Engineer: A histidine sits amid a largely hydrophobic patch on our target, the EIIA type-1 domain of the glucose-specific PTS component EIIBCA from Corynebacterium glutamicum. The binder is a nanobody, numbered sequentially rather than by an antibody scheme.

Target sequence: DPIFAAGKLGPGIAIEPTGNTVVAPADATVILVQKSGHAVALRLESGVELLIHIGLDTVQLGGEGFKVHVERKQQVKAGDPLITFDPEFIRSKNLPLITPVVVSN

Starting nanobody: EVQLVESGGGLVQPGRSLTLSCAASGFTVSRYVMGWYRQAPGKQRELVAAIIGGGTSYADSVKGRFTISRDNAKNSIYLQMNSLRPEDTALYYCARIDFTPELKQTPVWGQGTQVTVSS

Co-folded model of the target and the binder:
């Protein structure tokens, strides 16, 4: 199941993923994809900028366990896949998968 | 000024319970990703539990035994630790887990409270 990032915006909103793929919550432009594939930032048509960070401390995985489907400047529509991750691998490293969604502007 | 003050650590026997507290000042805990980390001697600091909004998440090693919670009136978070094991021995830190626009996770730390699980 895709992860739906919704709810109130602020310093931190989080979802617990039920599947293995983070999807765009709305039509947007990709602003940034972290080099290690665990985080992505989007600019929505409204001008709102969202940061989606898969799990906590997942930068330490160095890209292992993540597959990025998008690149900087790419236009995406709601529901388009952004990043697929391997939940069993991440949990094997004792890392939680709660996924913050944060307004960055 | 942002401050996080942990308390509630101590020496306990295996199988027993302990509750850690973290009193926050300078910000409202309910508006941030908050977590508990631990660091055992010779090991890296690791996240054990996190809370944001209505959601909680746990490292697999503590799932089912530890519970993170938040009291908005006291601007505090807690870690209830049940069925404690010697491997839970560590310095436990409360953290506010911030993110930069460059997608970097940048925690703000407390001083830590020691938990020792031993016969």
């Amino acid at each position: 199941d895709p992860i739906f990032a919704a709810g109130k915006l602020g310093p931190g909103i989080a979802i617990e993923p039920t599947g293995n793929t983070v999807v765009a919550p709305a039509d947007a432009t990709v602003i940034l994809v972290q080099k290690s594939g665990h985080a992505v930032a989007l600019r929505l048509e409204s001008g709102v900028e969202l940061l989606i960070h898969i799990g906590l401390d997942t930068v330490q995985l160095g890209g292992e366990g993540f597959k990025v489907h998008v690149e900087r400047k790419q236009q995406v529509k709601a529901g388009d896949p952004l990043i697929t991750f391997d939940p069993e691998f991440i949990r094997s490293k004792n890392l939680p998968l709660i996924t913050p969604v944060v307004v960055s502007n | 000024e942002v401050q996080l003050v942990e308390s509630g650590g101590g020496l306990v026997q295996p199988g027993r319970s302990l509750t850690l507290s973290c009193a926050a000042s300078g910000f409202t805990v309910s508006r941030y990703v908050m977590g508990w980390y631990r660091q055992a001697p010779g090991k890296q600091r690791e996240l054990v539990a996190a809370i944001i909004g209505g959601g909680t998440s746990y490292a697999d090693s503590v799932k089912g035994r530890f519970t993170i919670s938040r009291d908005n009136a006291k601007n505090s978070i807690y870690l209830q630790m049940n069925s404690l094991r010697p491997e839970d021995t560590a310095l436990y830190y409360c953290a506010r887990i911030d993110f930069t626009p460059e997608l970097k996770q940048t925690p703000v730390w407390g001083q830590g409270t020691q938990v020792t699980v031993s016969s």

Analyst: Every structure and outcome here is computed, with no experimental check. That histidine is the target's His53, and the binder's Phe99 lies against it.

Engineer: The first candidate is Ser57Lys, in CDR2, where the serine rests on target Ile98. Would it tighten or loosen the predicted grip?

Analyst: Loosen it severely. No reliable pose emerges, perhaps because a charge is costly to bury beside isoleucine. The starting design remains the parent sequence, the one each candidate is built on and compared with.

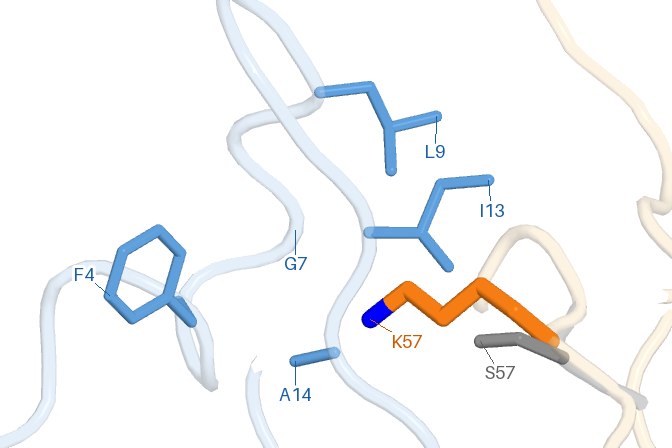
Ser57Lys with the old binder overlaid on the new pose, the old side chain gray, the new orange, and target Phe4, Leu9 and Ile13 blue. The close-ups each come from a single predicted structure, whose polar contacts are dashed; the text goes by what most predictions agree on, which may be fewer bonds.

Engineer: Phe99Tyr/Pro101Met/Leu103His alters CDR3. Phe99 contacts target His53 and Pro100, Pro101 grazes target Leu32, and Leu103 nestles among target Leu32, Gln34, Ala39, Val40, Ala41 and Leu51. Does it gain or lose predicted affinity?

Analyst: It loses a great deal, and its placement becomes uncertain. Polar histidine probably suits that greasy pocket poorly, though any of the substitutions could be responsible.

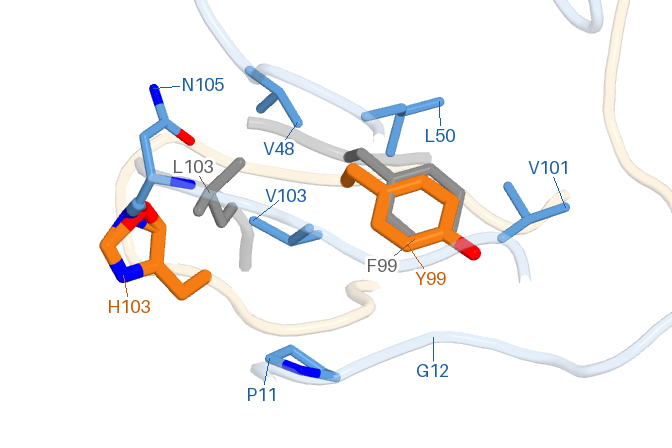
Leu103His and Phe99Tyr, with the old binder overlaid on the new pose, near target Pro11, Val48 and Leu50.

Engineer: In Arg31Met/Ile52Asn, the CDR1 arginine was touching target Pro11, and the CDR2 isoleucine target Gly12, Ile13, Ala14 and Ile98. Is this modelled as a stronger binder?

Analyst: No, about as strong, so the parent sequence stays. Met31 meets target Ala6, Asn52 hydrogen-bonds to the backbone of target Ala14, and binder Pro101 reaches target Leu9. These gains may just offset the lost packing.

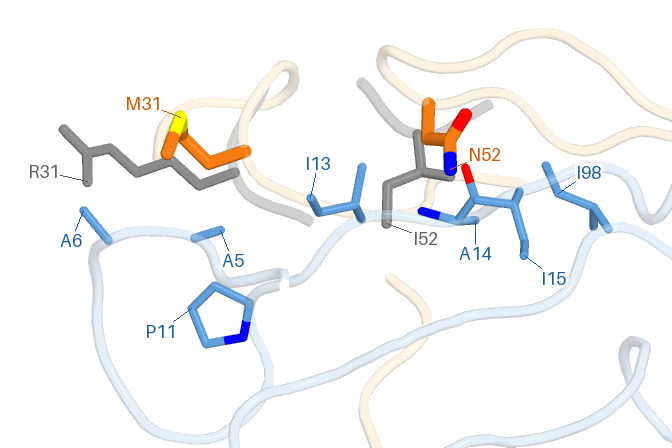
Ile52Asn and Arg31Met with target Ala6, Pro11, Ala14 and Ile98.

Engineer: Would Ser57Trp, replacing the serine on target Ile98, be a step backward in the predictions?

Analyst: No, a step forward, and it becomes the parent sequence. The pose shifts, and Trp57 lies across target Asn94, Leu95 and Pro96. Its broad ring probably covers enough of that loop to outweigh the loss of binder Ser61's hydrogen bonds to target Asn94 and binder Ile52's contact with target Ile13.

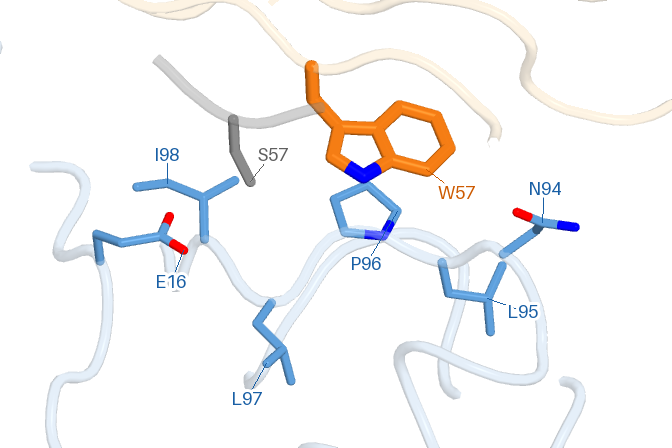
Ser57Trp with target Asn94, Leu95, Pro96 and Ile98.

Engineer: Binder Ile52 now touches target Ala14 and Ile98, and binder Leu103 still occupies its pocket. What is Ile52Leu/Leu103Ser expected to do to binding?

Analyst: Likely diminish it sharply, leaving no dependable pose. Small, polar serine would leave the pocket mostly empty, although the reshaped side chain at 52 may contribute.

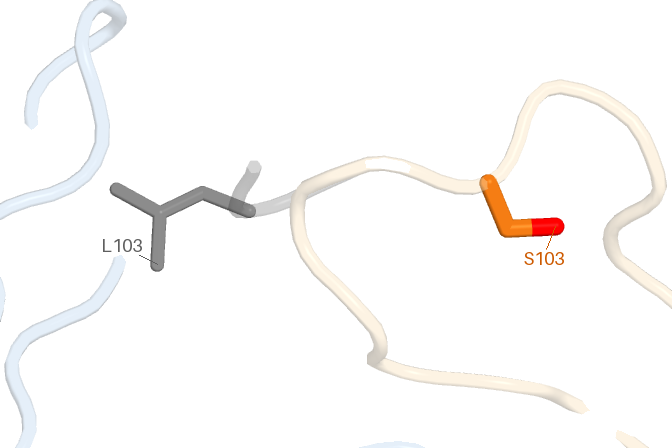
Leu103Ser, with the old binder overlaid on the new pose.

Engineer: Gln105, in CDR3, lies against target Leu56 and hydrogen-bonds to both the backbone and side chain of target Asp57. Is Gln105Lys a predicted gain or loss?

Analyst: Seemingly a heavy loss, with no trustworthy placement. Lysine complements aspartate's charge, but it cannot both donate and accept hydrogen bonds as an amide does, which may matter more here.

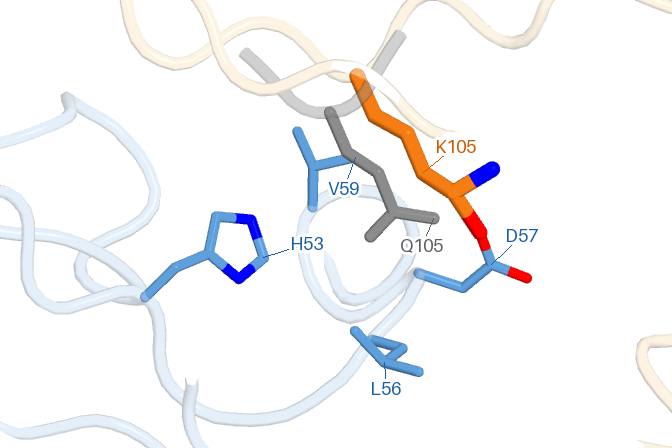
Gln105Lys with target His53, Leu56, Asp57 and Val59.

Engineer: Val33, in CDR1, touches target Phe4, while Gly55, in CDR2, has no lasting contact. Would Val33Ile/Gly55Phe tighten or loosen the modelled grip?

Analyst: Tighten it, and both substitutions enter the parent sequence. Ile33 spans target Phe4 and Pro100, and Phe55 rests on target Ile98. Burying more hydrophobic surface is the likely benefit, though neither can be credited alone.

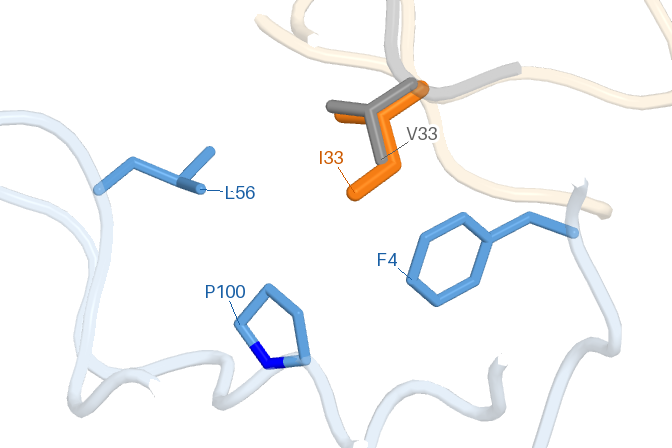
Val33Ile with target Phe4, Leu56 and Pro100.

Engineer: Glu102Gly/Lys104Arg/Pro107Tyr changes CDR3. Of the old residues, only Glu102 steadily engages the target, through a backbone hydrogen bond to its Gln34. Does this candidate gain or lose computed affinity?

Analyst: It gains, and all three are carried forward. Tyr107 hydrogen-bonds to target Asp57, while Gly102 and Arg104 merely brush the target around Gln34, and binder Leu47 leaves target Leu56. Another partner for the aspartate is a plausible reason, but the tyrosine's effect isn't isolated.

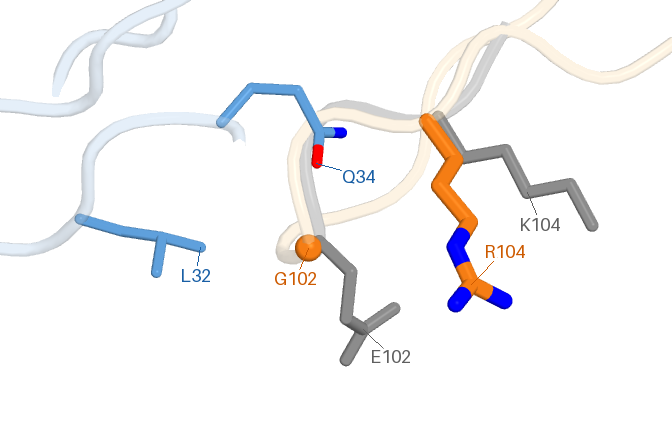
Glu102Gly and Lys104Arg with target Leu32 and Gln34.

Engineer: Ile33Val/Trp57Ser replaces the isoleucine on target Phe4 and the tryptophan on the target's Asn94 to Pro96 loop. Is it predicted to bind more strongly?

Analyst: No, far more weakly. Val33 contacts target Pro11, Leu56 and Pro100 instead, neighbouring CDR1 contacts rearrange, and Ser57 hardly reaches target Pro96 and Ile98. Uncovering the loop probably hurts, though the valine may too.

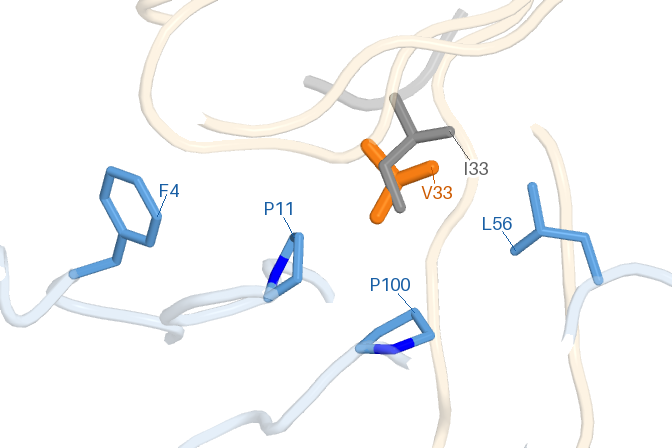
Ile33Val with target Phe4, Pro11, Leu56 and Pro100.

Engineer: Gln105Arg replaces the glutamine that meets target Leu56 and Asp57. Would that set the binder back?

Analyst: Yes, predicted binding worsens greatly. Arg105 forms a salt bridge with target Asp57 and touches target His53 and Val59, but gives up the backbone hydrogen bond and the Leu56 contact. Taken with lysine, this suggests that the amide's fit counts for more than opposite charge.

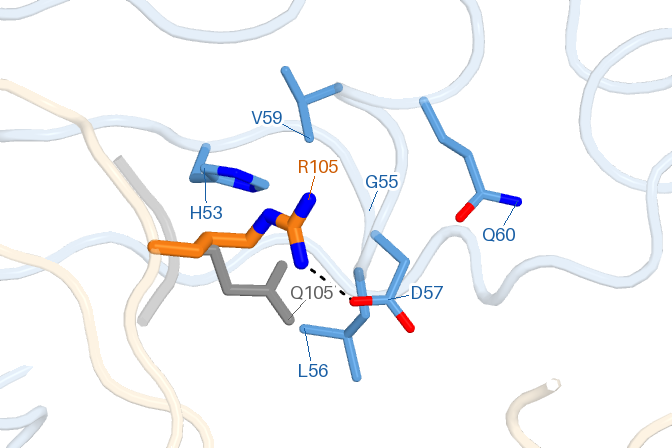
Gln105Arg with target His53, Leu56, Asp57 and Val59.

Engineer: What is Trp57Ser alone expected to do, taking the ring off target Asn94, Leu95 and Pro96?

Analyst: Likely diminish binding steeply. Ser57 settles on target Ile98. Binder Glu46 gains a hydrogen bond to target Asn94, while binder Leu103 loses its backbone bond to target Gln34. This isolates the tryptophan, whose cover of the loop apparently cannot be replaced by small adjustments elsewhere.

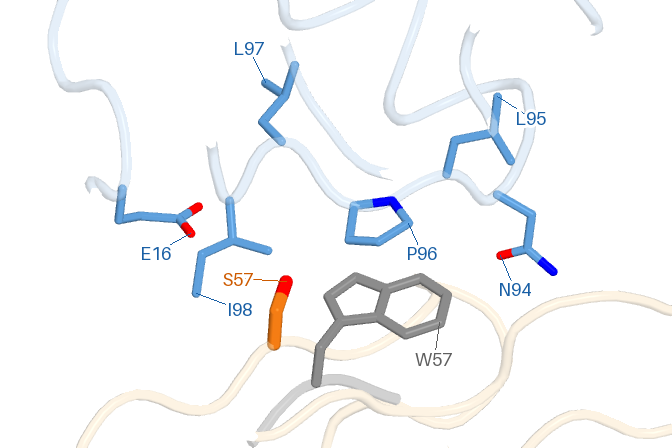
Trp57Ser with target Asn94, Leu95, Pro96 and Ile98.

Engineer: Consider Arg31Lys/Trp57Ser/Tyr107Val. Arg31 bonds backbone to backbone with target Ala5, Trp57 covers its loop, and Tyr107 bonds to target Asp57. Is it a computed gain or loss?

Analyst: Seemingly a large loss. Lys31 keeps the backbone bond, Ser57 sits on target Ile98, and Val107 makes no stable contact. Removing tryptophan could account for this alone, so the tyrosine's share is unclear.

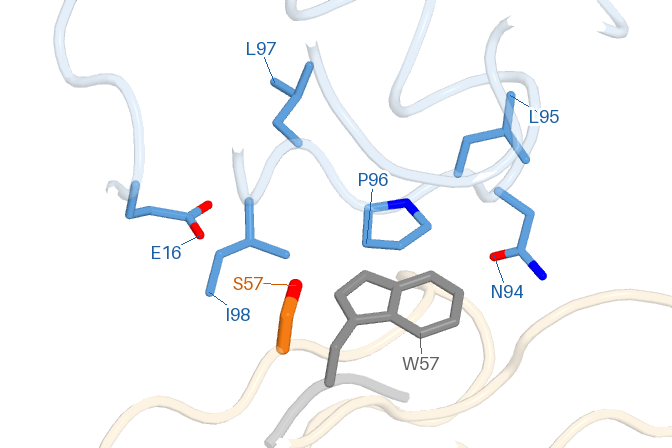
Trp57Ser with target Glu16 and Asn94 through Ile98.

Engineer: Ile97, in CDR3, leans on target Leu56. Would Ile97Ser tighten or loosen the predicted grip?

Analyst: Loosen it. Ser97 has no lasting contact, and binder Gln105 also slips off target Leu56, although binder Pro101 picks up target Lys8. The target's leucine seems to need a nonpolar partner.

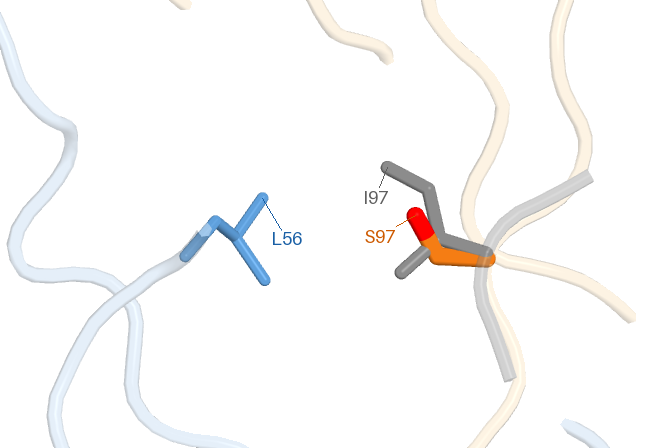
Ile97Ser with target Leu56.

Engineer: Ala59Ser/Thr100Phe/Gly102Gln changes residues that only skim the target: Ala59 in CDR2 by its Asn94, Thr100 by its Leu9 and Leu51, and Gly102 by its Leu32 and Gln34. Does modelled affinity rise or fall?

Analyst: It falls. Ser59 contacts target Asn94 and Gln102 makes a backbone hydrogen bond to target Gln34, but Phe100 still only skims. Binder Leu103 loses its own bond to Gln34, and binder Ile52 trades target Ile98 for Phe4. These contacts don't single out a cause.

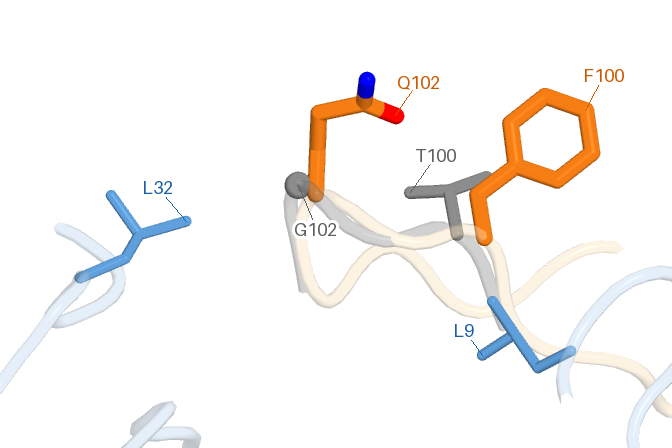
Gly102Gln and Thr100Phe with target Leu9 and Leu32.

Engineer: Tyr32, in CDR1, rests on target Ala5, and Trp57 on target Asn94 through Pro96. Is Tyr32Asn/Trp57Ser a stronger binder in the predictions?

Analyst: No, a weaker one. Asn32 loses contact, its binder neighbours release target Phe4 and Ala5, and Ser57 touches target Ile98. Lost aromatic packing is the likely cause, though the contacts don't explain why the drop is milder than with Trp57Ser alone.

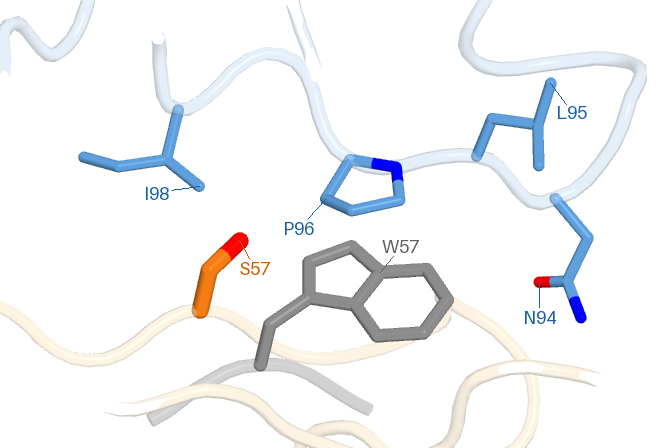
Trp57Ser beside target Asn94, Leu95, Pro96 and Ile98.

Engineer: Gly53, in CDR2, just brushes target Pro2, as Gly102 does target Leu32 and Gln34. Would Gly53Met/Gly102Tyr be a step backward?

Analyst: No, the prediction is more like standing still, and the parent sequence stays. Met53 lies on target Pro2, Ile3 and Phe4, and Tyr102 makes a backbone bond to target Gln34. Binder Ile52 leaves Pro2, so the methionine may partly be taking over existing packing.

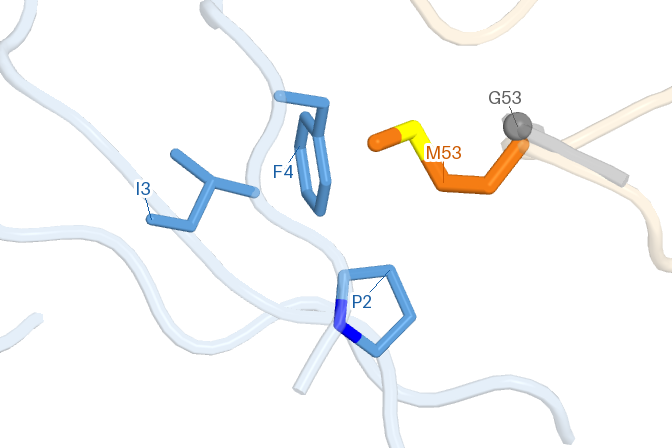
Gly53Met with target Pro2, Ile3 and Phe4.

Engineer: What is Gly102Lys, at that same glancing contact with target Leu32 and Gln34, expected to do to binding?

Analyst: Likely nothing, and it isn't kept. Lys102 gains a backbone hydrogen bond to target Gln34 as binder Leu103 loses one. Glutamate, glutamine and tyrosine bond the same way, suggesting that the side chain here matters little.

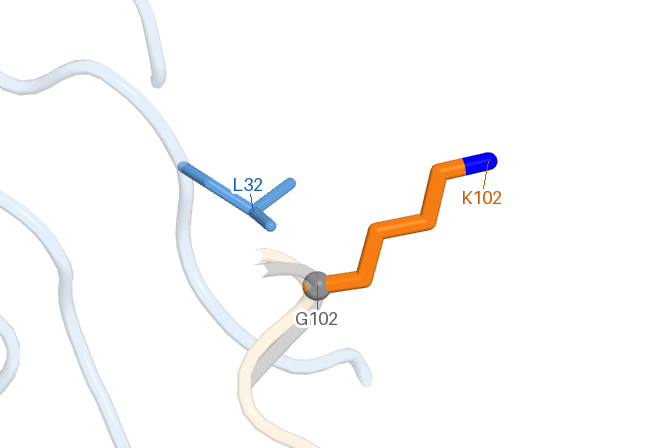
Gly102Lys with target Leu32.

Engineer: Phe55Ser removes the ring resting on target Ile98. Is that a predicted gain or loss?

Analyst: Seemingly a wash, so Phe55 stays. Ser55 scarcely reaches Ile98, while binder Ile33 gains target Pro100 amid other small shifts. The ring looks dispensable, which hints that Val33Ile supplied their earlier joint gain.

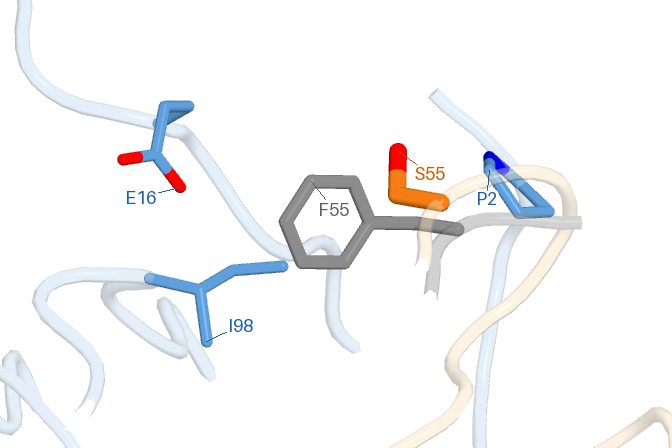
Phe55Ser with target Pro2, Glu16 and Ile98.

Engineer: Binder Ile52 touches target Pro2 and Ile98, Trp57 covers its loop, and Tyr107 bonds to target Asp57. Would Ile52Val/Trp57Ser/Tyr107Asn tighten or loosen the computed grip?

Analyst: Loosen it drastically, with no credible pose to inspect. All three side chains shrink, and losing the tryptophan may be enough by itself.

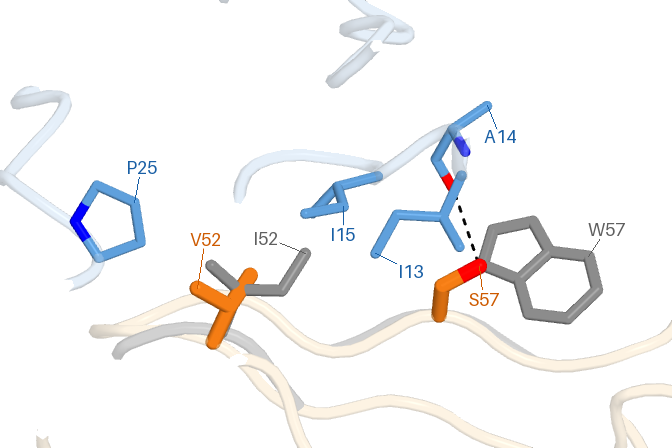
Ile52Val and Trp57Ser, with the old binder overlaid on the new pose, near target Ile13, Ala14, Ile15 and Pro25.

Engineer: Which candidate comes out best overall?

Analyst: The one carrying Val33Ile/Gly55Phe/Ser57Trp/Glu102Gly/Lys104Arg/Pro107Tyr. It is predicted to bind far better than the start, with a confidently modelled interface.

Final sequence: EVQLVESGGGLVQPGRSLTLSCAASGFTVSRYIMGWYRQAPGKQRELVAAIIGGFTWYADSVKGRFTISRDNAKNSIYLQMNSLRPEDTALYYCARIDFTPGLRQTYVWGQGTQVTVSS

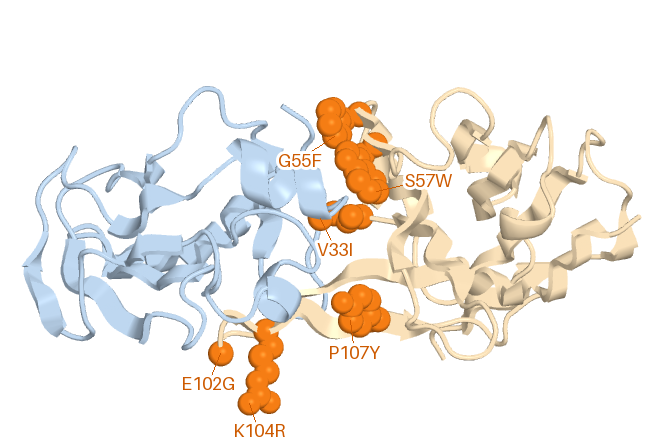
The whole final complex, with the target pale blue, the binder pale orange, and side chains that differ from the start as orange spheres.

Engineer: So what does this target want from a binder?

Analyst: The predictions favor broad hydrophobic cover with well-placed hydrogen bonds to target Asp57. Single substitutions give the clearest support to a large aromatic at binder position 57, over target Asn94 to Pro96; glutamine at 105, bonding to Asp57; and a nonpolar side chain at 97, against target Leu56.

Less directly, they favor binder Leu103 in the pocket lined by target Leu32, Val40 and Leu51, binder Phe99 against target His53 and Pro100, and binder Ile33 on target Phe4. Binder Tyr107 may help by joining framework Tyr37 at the aspartate.

Binder positions 55 and 102 appear tolerant. The predictions argue against serine or lysine at 57, serine at 97, a positive charge at 105 even when it forms a salt bridge, and probably polar side chains at 103.